Let's begin with an aspartate near the start of the target chain, where a nanobody's tyrosine and lysine converge on a single negative charge. The target is an aminoacyl-tRNA hydrolase from Actinomycetes. Every structure and binding change here is a computational prediction rather than an observation.

Here is the target: MSDLVVNDRLVIPAAELAERFSRSSGPGGQGVNTTESRVELSFDLLRSPSVPDSLRQRMLERLDRRLVNGVVTVAASDSRTQLANREAARNRLAALLRDAAAPPPPRRRPTKPSRGAKERRLAAKKHRSEIKKGRRGQIE

And here is the starting nanobody, numbered sequentially along its chain: EVQLVESGGGLVQAGESLRLSCAASGSIADALLAGWYRQPPGKQREGVAAINIDGGTSYAESVKGRFAISKANAKNTVYLQMNSLRPEDTAVYYCKVWKDRREYWGQGTQVTVSS

Here is the predicted structure of the unmutated complex.
């Protein structure tokens, strides 16, 4: 499994990606039920060290409804083979992250911060504070 | 173009340690990502550990607490400290650097862990 290239400034290392395999649904798939062709692919956006803090806040806001405890998960099961579904899941995750990381459109009117943006800002601030404290404590 | 050369592999017994080195022919200070990947016998290559440009590190669940990635930008070198080695860690280990929108791979170094 390779790294996931999101854009020119964001590459998710393979070690941060979690795959889970399961059987495709349906009673008509008796022969297929012995094949784990359904793929789920997960990425912990909230805690990833590969995502810059400023970009993480934007991505968390834009993906809000797709996150469970800061983790985005996609699934693919439309193809008969696990390999094809793995590729589809990867492409879907990359597209979601790319759209979430995209720069904002040119400014037309002021917008108000959403409630989710506030929560993501607080989480990112806590995360950075814990990193600074740990590094200082270890160095000293 | 960046060339990567791994070293430090070998044959060890379970529970022992090895340190892998990946020497780069050019600067890695501006590399977006550097990492270690492994290909166990008869299996596909998998991610082991990565370090980003800001020094943040990531590990596969199977190696957390046992392996440590680091880099020395002044030496253009990426390291993987492998402690408490297990037979399932047996693989060819590859270094990778992501720089200038390109992947650069080393030739690989064999790590064999006997029980």
């Amino acid at each position: 499994m390779s790294d996931l290239v999101v854009n020119d400034r964001l590459v998710i290392p393979a070690a941060e990606l979690a795959e889970r395999f399961s059987r495709s649904s349906g009673p008509g798939g008796q022969g297929v039920n012995t094949t784990e062709s359904r793929v789920e692919l997960s990425f912990d956006l909230l805690r990833s060290p590969s995502v810059p803090d400023s970009l993480r806040q934007r991505m968390l806001e834009r993906l809000d409804r797709r996150l469970v405890n800061g983790v985005v998960t996609v699934a693919a099961s439309d193809s008969r083979t696990q390999l094809a579904n793995r590729e589809a899941a990867r492409n879907r995750l990359a597209a979601l992250l790319r759209d979430a990381a995209a720069p904002p459109p040119p400014r037309r009117r002021p917008t108000k911060p959403s409630r989710g943006a506030k929560e993501r800002r607080l989480a990112a601030k806590k995360h950075r504070s814990e990193i600074k404290k740990g590094r200082r404590g270890q160095i000293e | 173009e960046v060339q990567l050369v791994e070293s430090g592999g070998g044959l060890v017994q379970a529970g022992e340690s090895l340190r892998l080195s990946c020497a780069a022919s050019g600067s890695i200070a501006d590399a977006l990502l550097a990492g270690w990947y492994r290909q166990p016998p008869g299996k596909q290559r998998e991610g082991v550990a990565a370090i980003n440009i800001d020094g943040g590190t990531s590990y596969a669940e199977s190696v957390k607490g046992r392996f440590a990635i680091s880099k020395a930008n002044a030496k253009n070198t990426v390291y993987l400290q492998m402690n408490s080695l297990r037979p399932e860690d047996t693989a060819v280990y590859y270094c990778k650097v992501w720089k200038d929108r390109r992947e650069y791979w080393g030739q690989g170094t064999q790590v064999t862990v006997s029980s």

That aspartate is target Asp3, hydrogen-bonded to binder Tyr37 and salt-bridged to binder Lys96. The nanobody's framework also holds target Met1 and Arg86, while its CDR loops cover a patch around target Val11 and Pro13. Each round makes substitutions in the binder and compares the result with the reference, our best design so far.

We start with Leu33→Asn/Asn52→Tyr/Ser58→Asn. In CDR1, Leu33 rests on target Pro13; in CDR2, Asn52 hydrogen-bonds to the backbone of target Pro49, and Ser58 to target Glu16. Predicted affinity is far lower, and the variant has no reliable placement. Disturbing a hydrophobic contact and both hydrogen bonds together may be too much, though we cannot divide the blame.

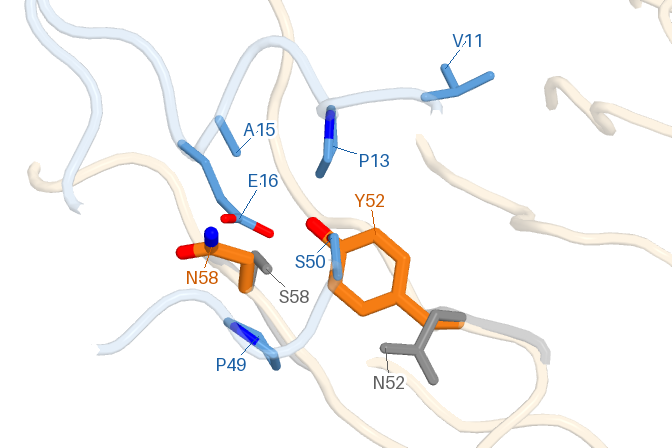
Ser58→Asn and Asn52→Tyr, laid onto the earlier pose near target Pro13, Glu16 and Pro49, with old side chains gray, new ones orange and target residues blue. Dashes in these pictures mark polar contacts in a single prediction; the description keeps to bonds found in a majority of the models.

Round two is Thr57→Glu/Arg101→Ser. Thr57 only grazes target Pro49, while Arg101, in CDR3, forms a salt bridge with target Asp8. Computed binding goes up, and this becomes the reference. Glu57 remains marginal and Ser101 has no stable partner, so the contacts don't explain the gain. The salt bridge appears dispensable, perhaps because exposed charges are already well served by water.

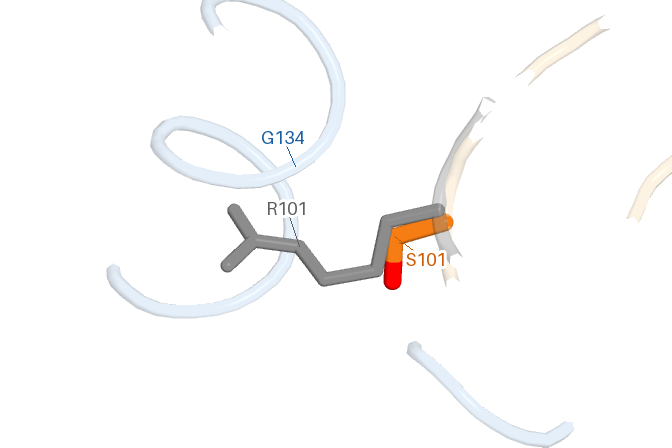
Arg101→Ser near target Gly134, with the old binder laid onto the new pose.

Next comes Leu33→Gln/Ser58→Asn, at the side chains meeting target Pro13 and Glu16. The variant is predicted to bind much more weakly. No dependable pose emerges, even with Asn52 intact. A polar amide is probably a poor partner for proline's hydrocarbon ring, but both this round and the first also carry Asn58.

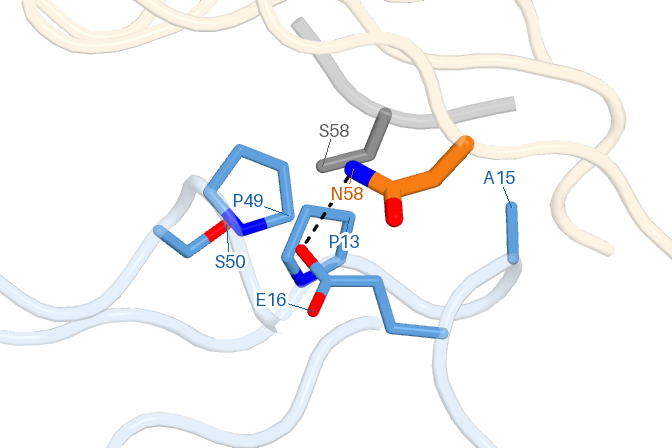
Ser58→Asn beside target Pro13, Glu16 and Ser50.

Round four tries Leu32→Tyr/Trp98→Gly. Leu32 lies against target Arg9, Leu10 and Val11, and Trp98 covers target Val5 and Val11. Predicted affinity falls steeply, with no trustworthy structure to inspect. Glycine probably leaves the valines uncovered, and tyrosine may be too bulky for leucine's place.

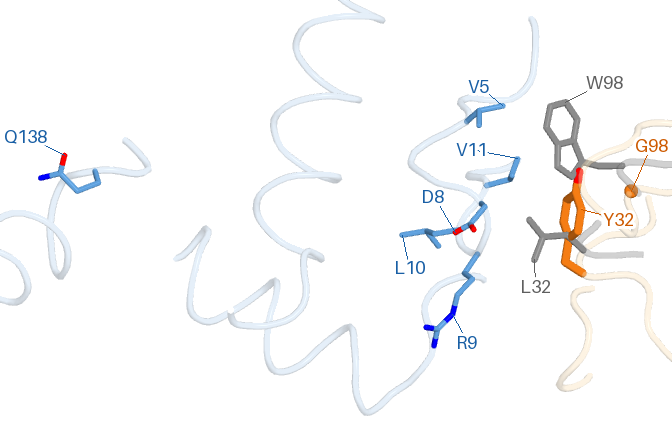
Leu32→Tyr and Trp98→Gly around target Val5, Arg9, Leu10 and Val11.

Now take Leu32→Lys/Arg102→Tyr, pairing that same leucine with a CDR3 arginine that has no lasting target contact. This is predicted to weaken binding greatly. Lys32 hydrogen-bonds to the backbone of target Asp8 but gives up the leucine's packing, while Tyr102 finds no partner. The likely lesson is that a hydrogen bond cannot replace this hydrophobic fit.

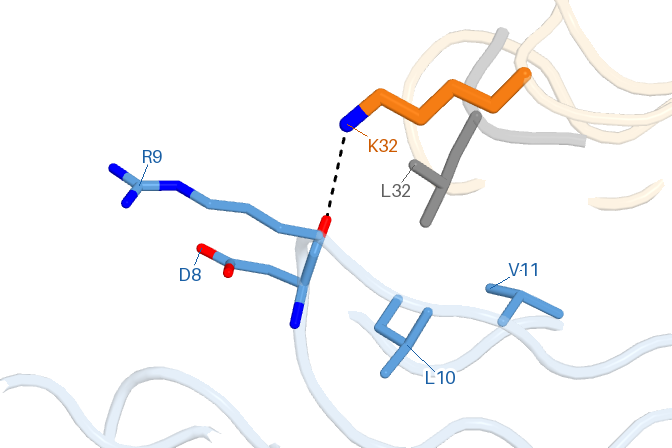
Leu32→Lys alongside target Asp8, Arg9, Leu10 and Val11.

Round six combines Leu32→Tyr/Ser58→Arg/Ser101→Thr. The leucine sits on target residues 9 to 11, Ser58 bonds to target Glu16, and Ser101 is free. Computed binding goes down sharply, and the binder's position becomes uncertain. Arginine could in principle pair with glutamate, but larger side chains at 32 and 58 may simply not fit.

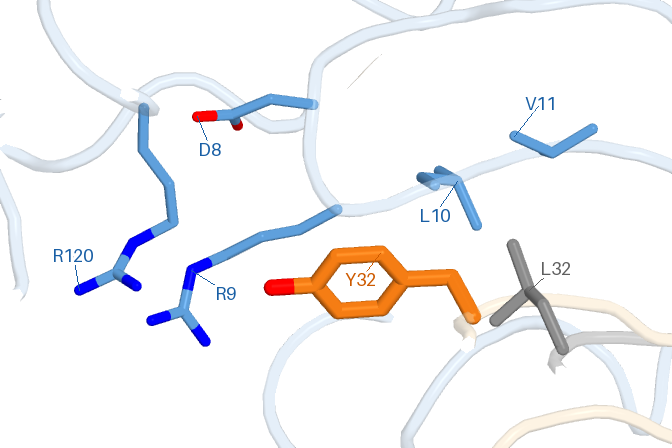
Leu32→Tyr next to target Arg9, Leu10 and Val11.

With Ser58→Gly/Ser101→Leu, we remove the side chain bonded to target Glu16 and enlarge one with no steady contact. Predicted affinity is lower. Gly58 merely brushes target Glu16 and Pro49, while Leu101 settles against target Asp8. The lost hydrogen bond is a plausible cause, and leucine against a carboxylate probably offers little in return.

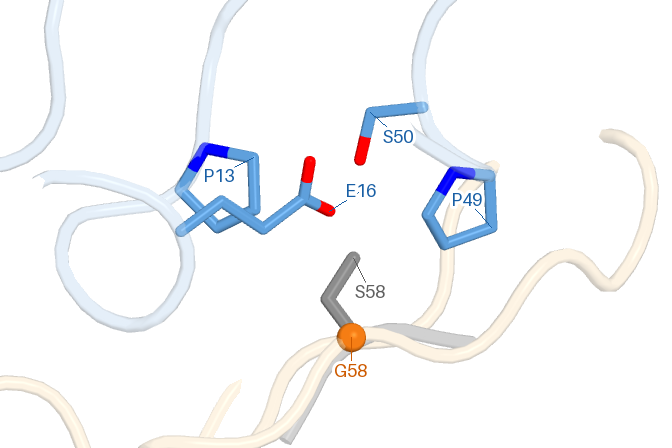
Ser58→Gly near target Pro13, Glu16, Pro49 and Ser50.

Round eight is Gly56→Asp/Trp98→Tyr/Ser101→Gly. Gly56 skims target Pro49, Trp98 covers the target valines, and Ser101 is unengaged. The variant is predicted to bind more tightly, so we carry all three forward. Tyr98 keeps the valine contacts, while Asp56 and Gly101 add little. Binder Leu33 gains contact with target Asp3, and binder Asn52 loses its backbone hydrogen bond. A smaller aromatic ring may seat the binder better, though no substitution is isolated.

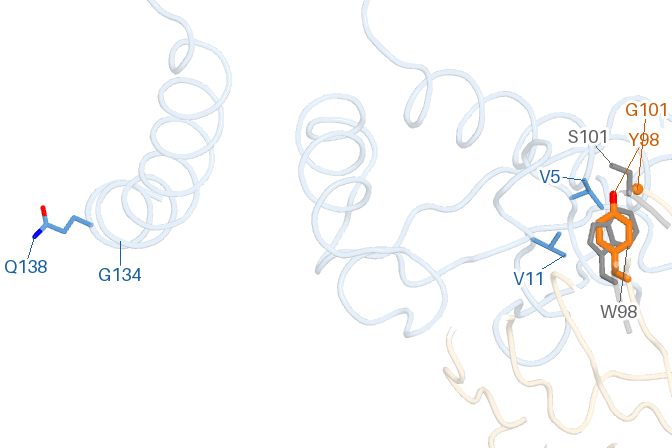
Trp98→Tyr and Ser101→Gly, with target Val5, Val11, Gly134 and Gln138.

In CDR2 we then try Asn52→Thr/Asp56→Arg, where the old residues hardly reach target Ser50 and Pro49, respectively. Predicted affinity rises, giving us a new reference. Thr52 now presses against target Ser50, and Arg56 lies along target Pro49 and Ser50. Closer packing probably helps, and a positive charge may suit a loop leading to target Asp53.

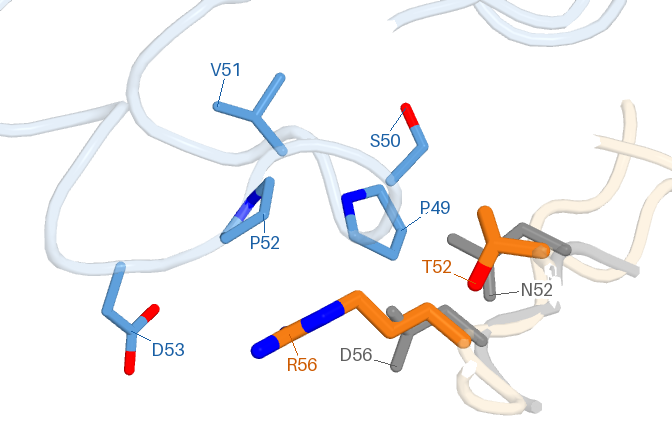
Asp56→Arg and Asn52→Thr beside the target stretch from Pro49 to Asp53.

Round ten, Thr52→Asp/Arg56→Gln, revisits that pair on target Pro49 and Ser50. Computed binding goes down a long way. The binder shifts, and both new side chains make only glancing contact. That supports the value of packing here, and the more negative loop may also be unwelcome near target Asp53.

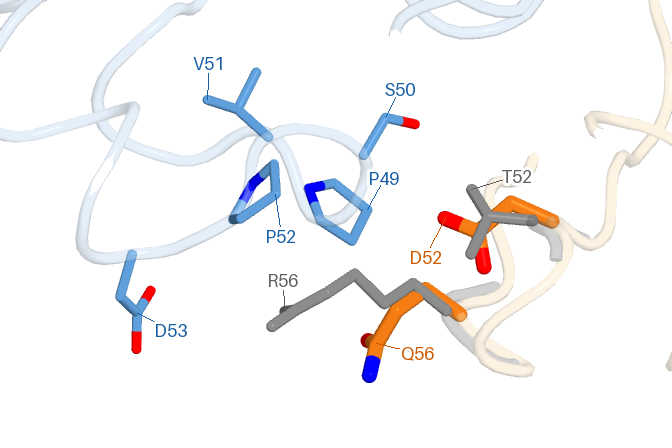
Arg56→Gln and Thr52→Asp, with target Pro49, Ser50 and Asp53.

Consider next Thr52→Asn/Asp54→Tyr. Thr52 contacts target Ser50, while Asp54 has no regular partner. Predicted affinity is essentially unchanged, and the reference stays. Yet Asn52 hydrogen-bonds to the backbone of target Ser50, and binder Ser58 also bonds to that serine. Tyr54 bonds to the backbone of target Arg9 and leans on target Pro52. These additions may only repay the cost of displacing water and losing threonine's packing.

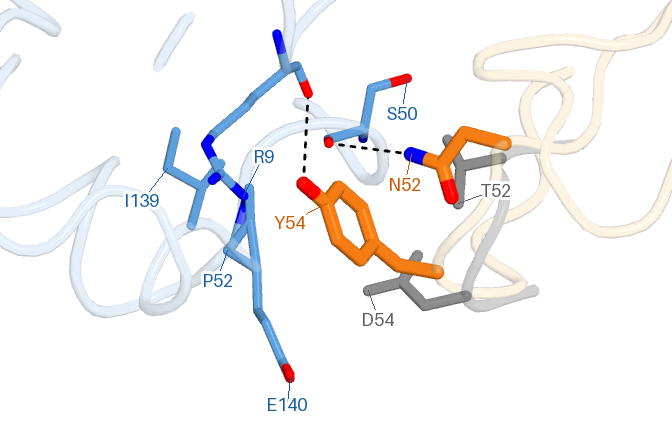
Asp54→Tyr and Thr52→Asn among target Arg9, Ser50 and Pro52.

Round twelve brings Asp54→Tyr/Glu57→Thr/Ser58→Ala. Asp54 is free, Glu57 skims target Pro49, and Ser58 touches target Pro13 while bonding to target Glu16. The combination is predicted to weaken binding. Tyr54 and Thr57 scarcely engage, and Ala58 still touches Glu16 but cannot hydrogen-bond to it. Binder Arg56 gains a salt bridge to target Asp53, apparently too little to compensate. As with glycine, I suspect the missing hydroxyl at 58.

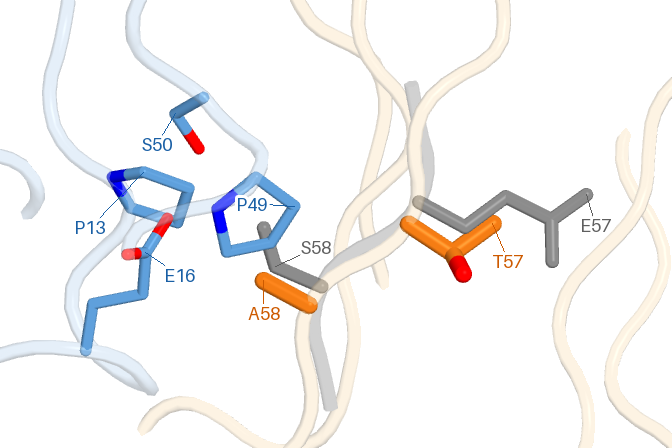
Ser58→Ala and Glu57→Thr near target Pro13, Glu16 and Pro49.

Then we have Leu32→Glu/Ser58→Arg, replacing the residues on target Val11 and Glu16 with charged ones. Predicted affinity is much lower, and no convincing pose is found. Pairing with target Arg9 and Glu16 looks attractive on paper, but opposite charges probably cannot make up for a poor fit.

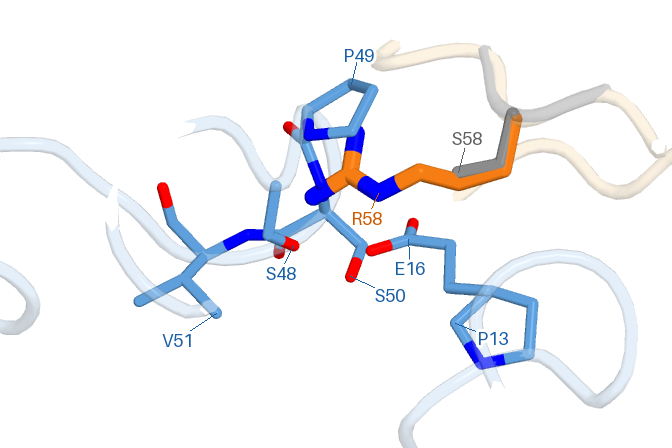
Ser58→Arg laid onto the earlier pose, near target Pro13, Glu16 and Ser50.

Round fourteen is Leu32→Asn/Tyr59→Ile. Leu32 covers target residues 9 to 11, and Tyr59 just reaches target Ala15. This variant is predicted to bind far more weakly. Asn32 only brushes target Asp8 and Arg9, and Ile59 stays peripheral, although binder Ala60 gains contact with Ala15. Asparagine is about leucine's size, which suggests that position 32 needs hydrophobic character as well as shape.

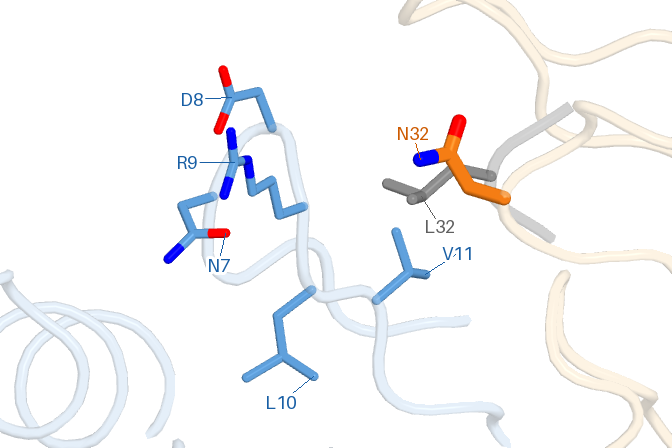
Leu32→Asn beside target Asp8, Arg9 and Val11.

Round fifteen tests Thr52→Ser/Glu57→Tyr/Tyr98→Asn. Thr52 sits on target Ser50, Glu57 grazes target Pro49, and Tyr98 covers target Val5 and Val11. Predicted affinity falls heavily. Ser52 loses steady contact, Tyr57 remains marginal, and Asn98 leaves the valines, only just reaching target Asp3. Losing the aromatic ring is the likeliest cause, echoing round four, though threonine's missing methyl may contribute.

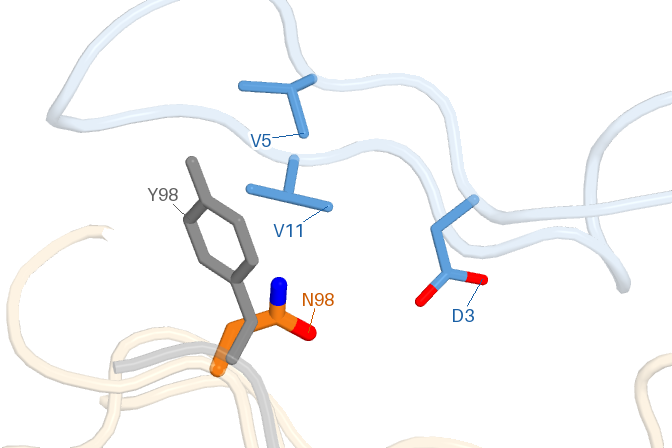
Tyr98→Asn with target Asp3, Val5 and Val11.

The best design is therefore the one from round nine. Relative to the start it carries Asn52→Thr/Gly56→Arg/Thr57→Glu/Trp98→Tyr/Arg101→Gly, with a confidently modelled interface and much higher predicted affinity.

Here is its sequence: EVQLVESGGGLVQAGESLRLSCAASGSIADALLAGWYRQPPGKQREGVAAITIDGRESYAESVKGRFAISKANAKNTVYLQMNSLRPEDTAVYYCKVYKDGREYWGQGTQVTVSS

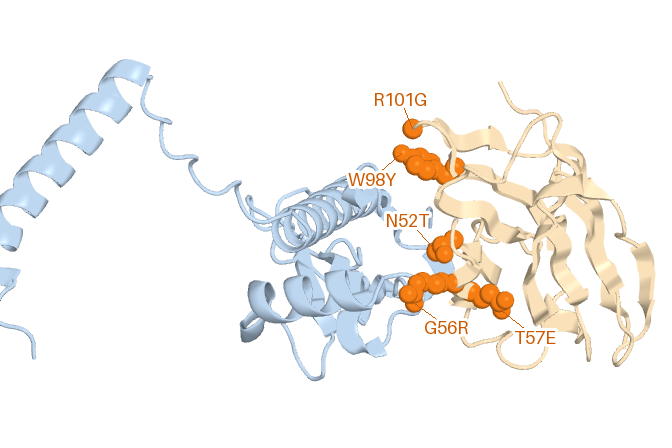
The whole final complex, with the target pale blue, the binder pale orange and side chains that differ from the start as orange spheres.

So what does this target want? Remembering that substitutions always came in groups, the predictions favor hydrophobic cover for target Val5, Val11 and Pro13: leucines at binder positions 32 and 33, and an aromatic ring at 98. They favor a small hydrogen-bonding serine at binder 58, facing target Glu16, and close packing on target Pro49 and Ser50, supplied here by binder Thr52 and Arg56. Binder Tyr37 and Lys96 hold target Asp3, and binder Gln44 and Arg45 hold target Arg86 and Met1, although none of these was varied. Position 101 can be small and needs no salt bridge.

The predictions argue against polar or charged replacements for the leucines, tyrosine at 32, losing the ring at 98, enlarging Ser58 or removing its hydroxyl, and giving up the packing at 52 and 56 together. Above all, they discourage trading a snug hydrophobic contact for a promising hydrogen bond or charge pair.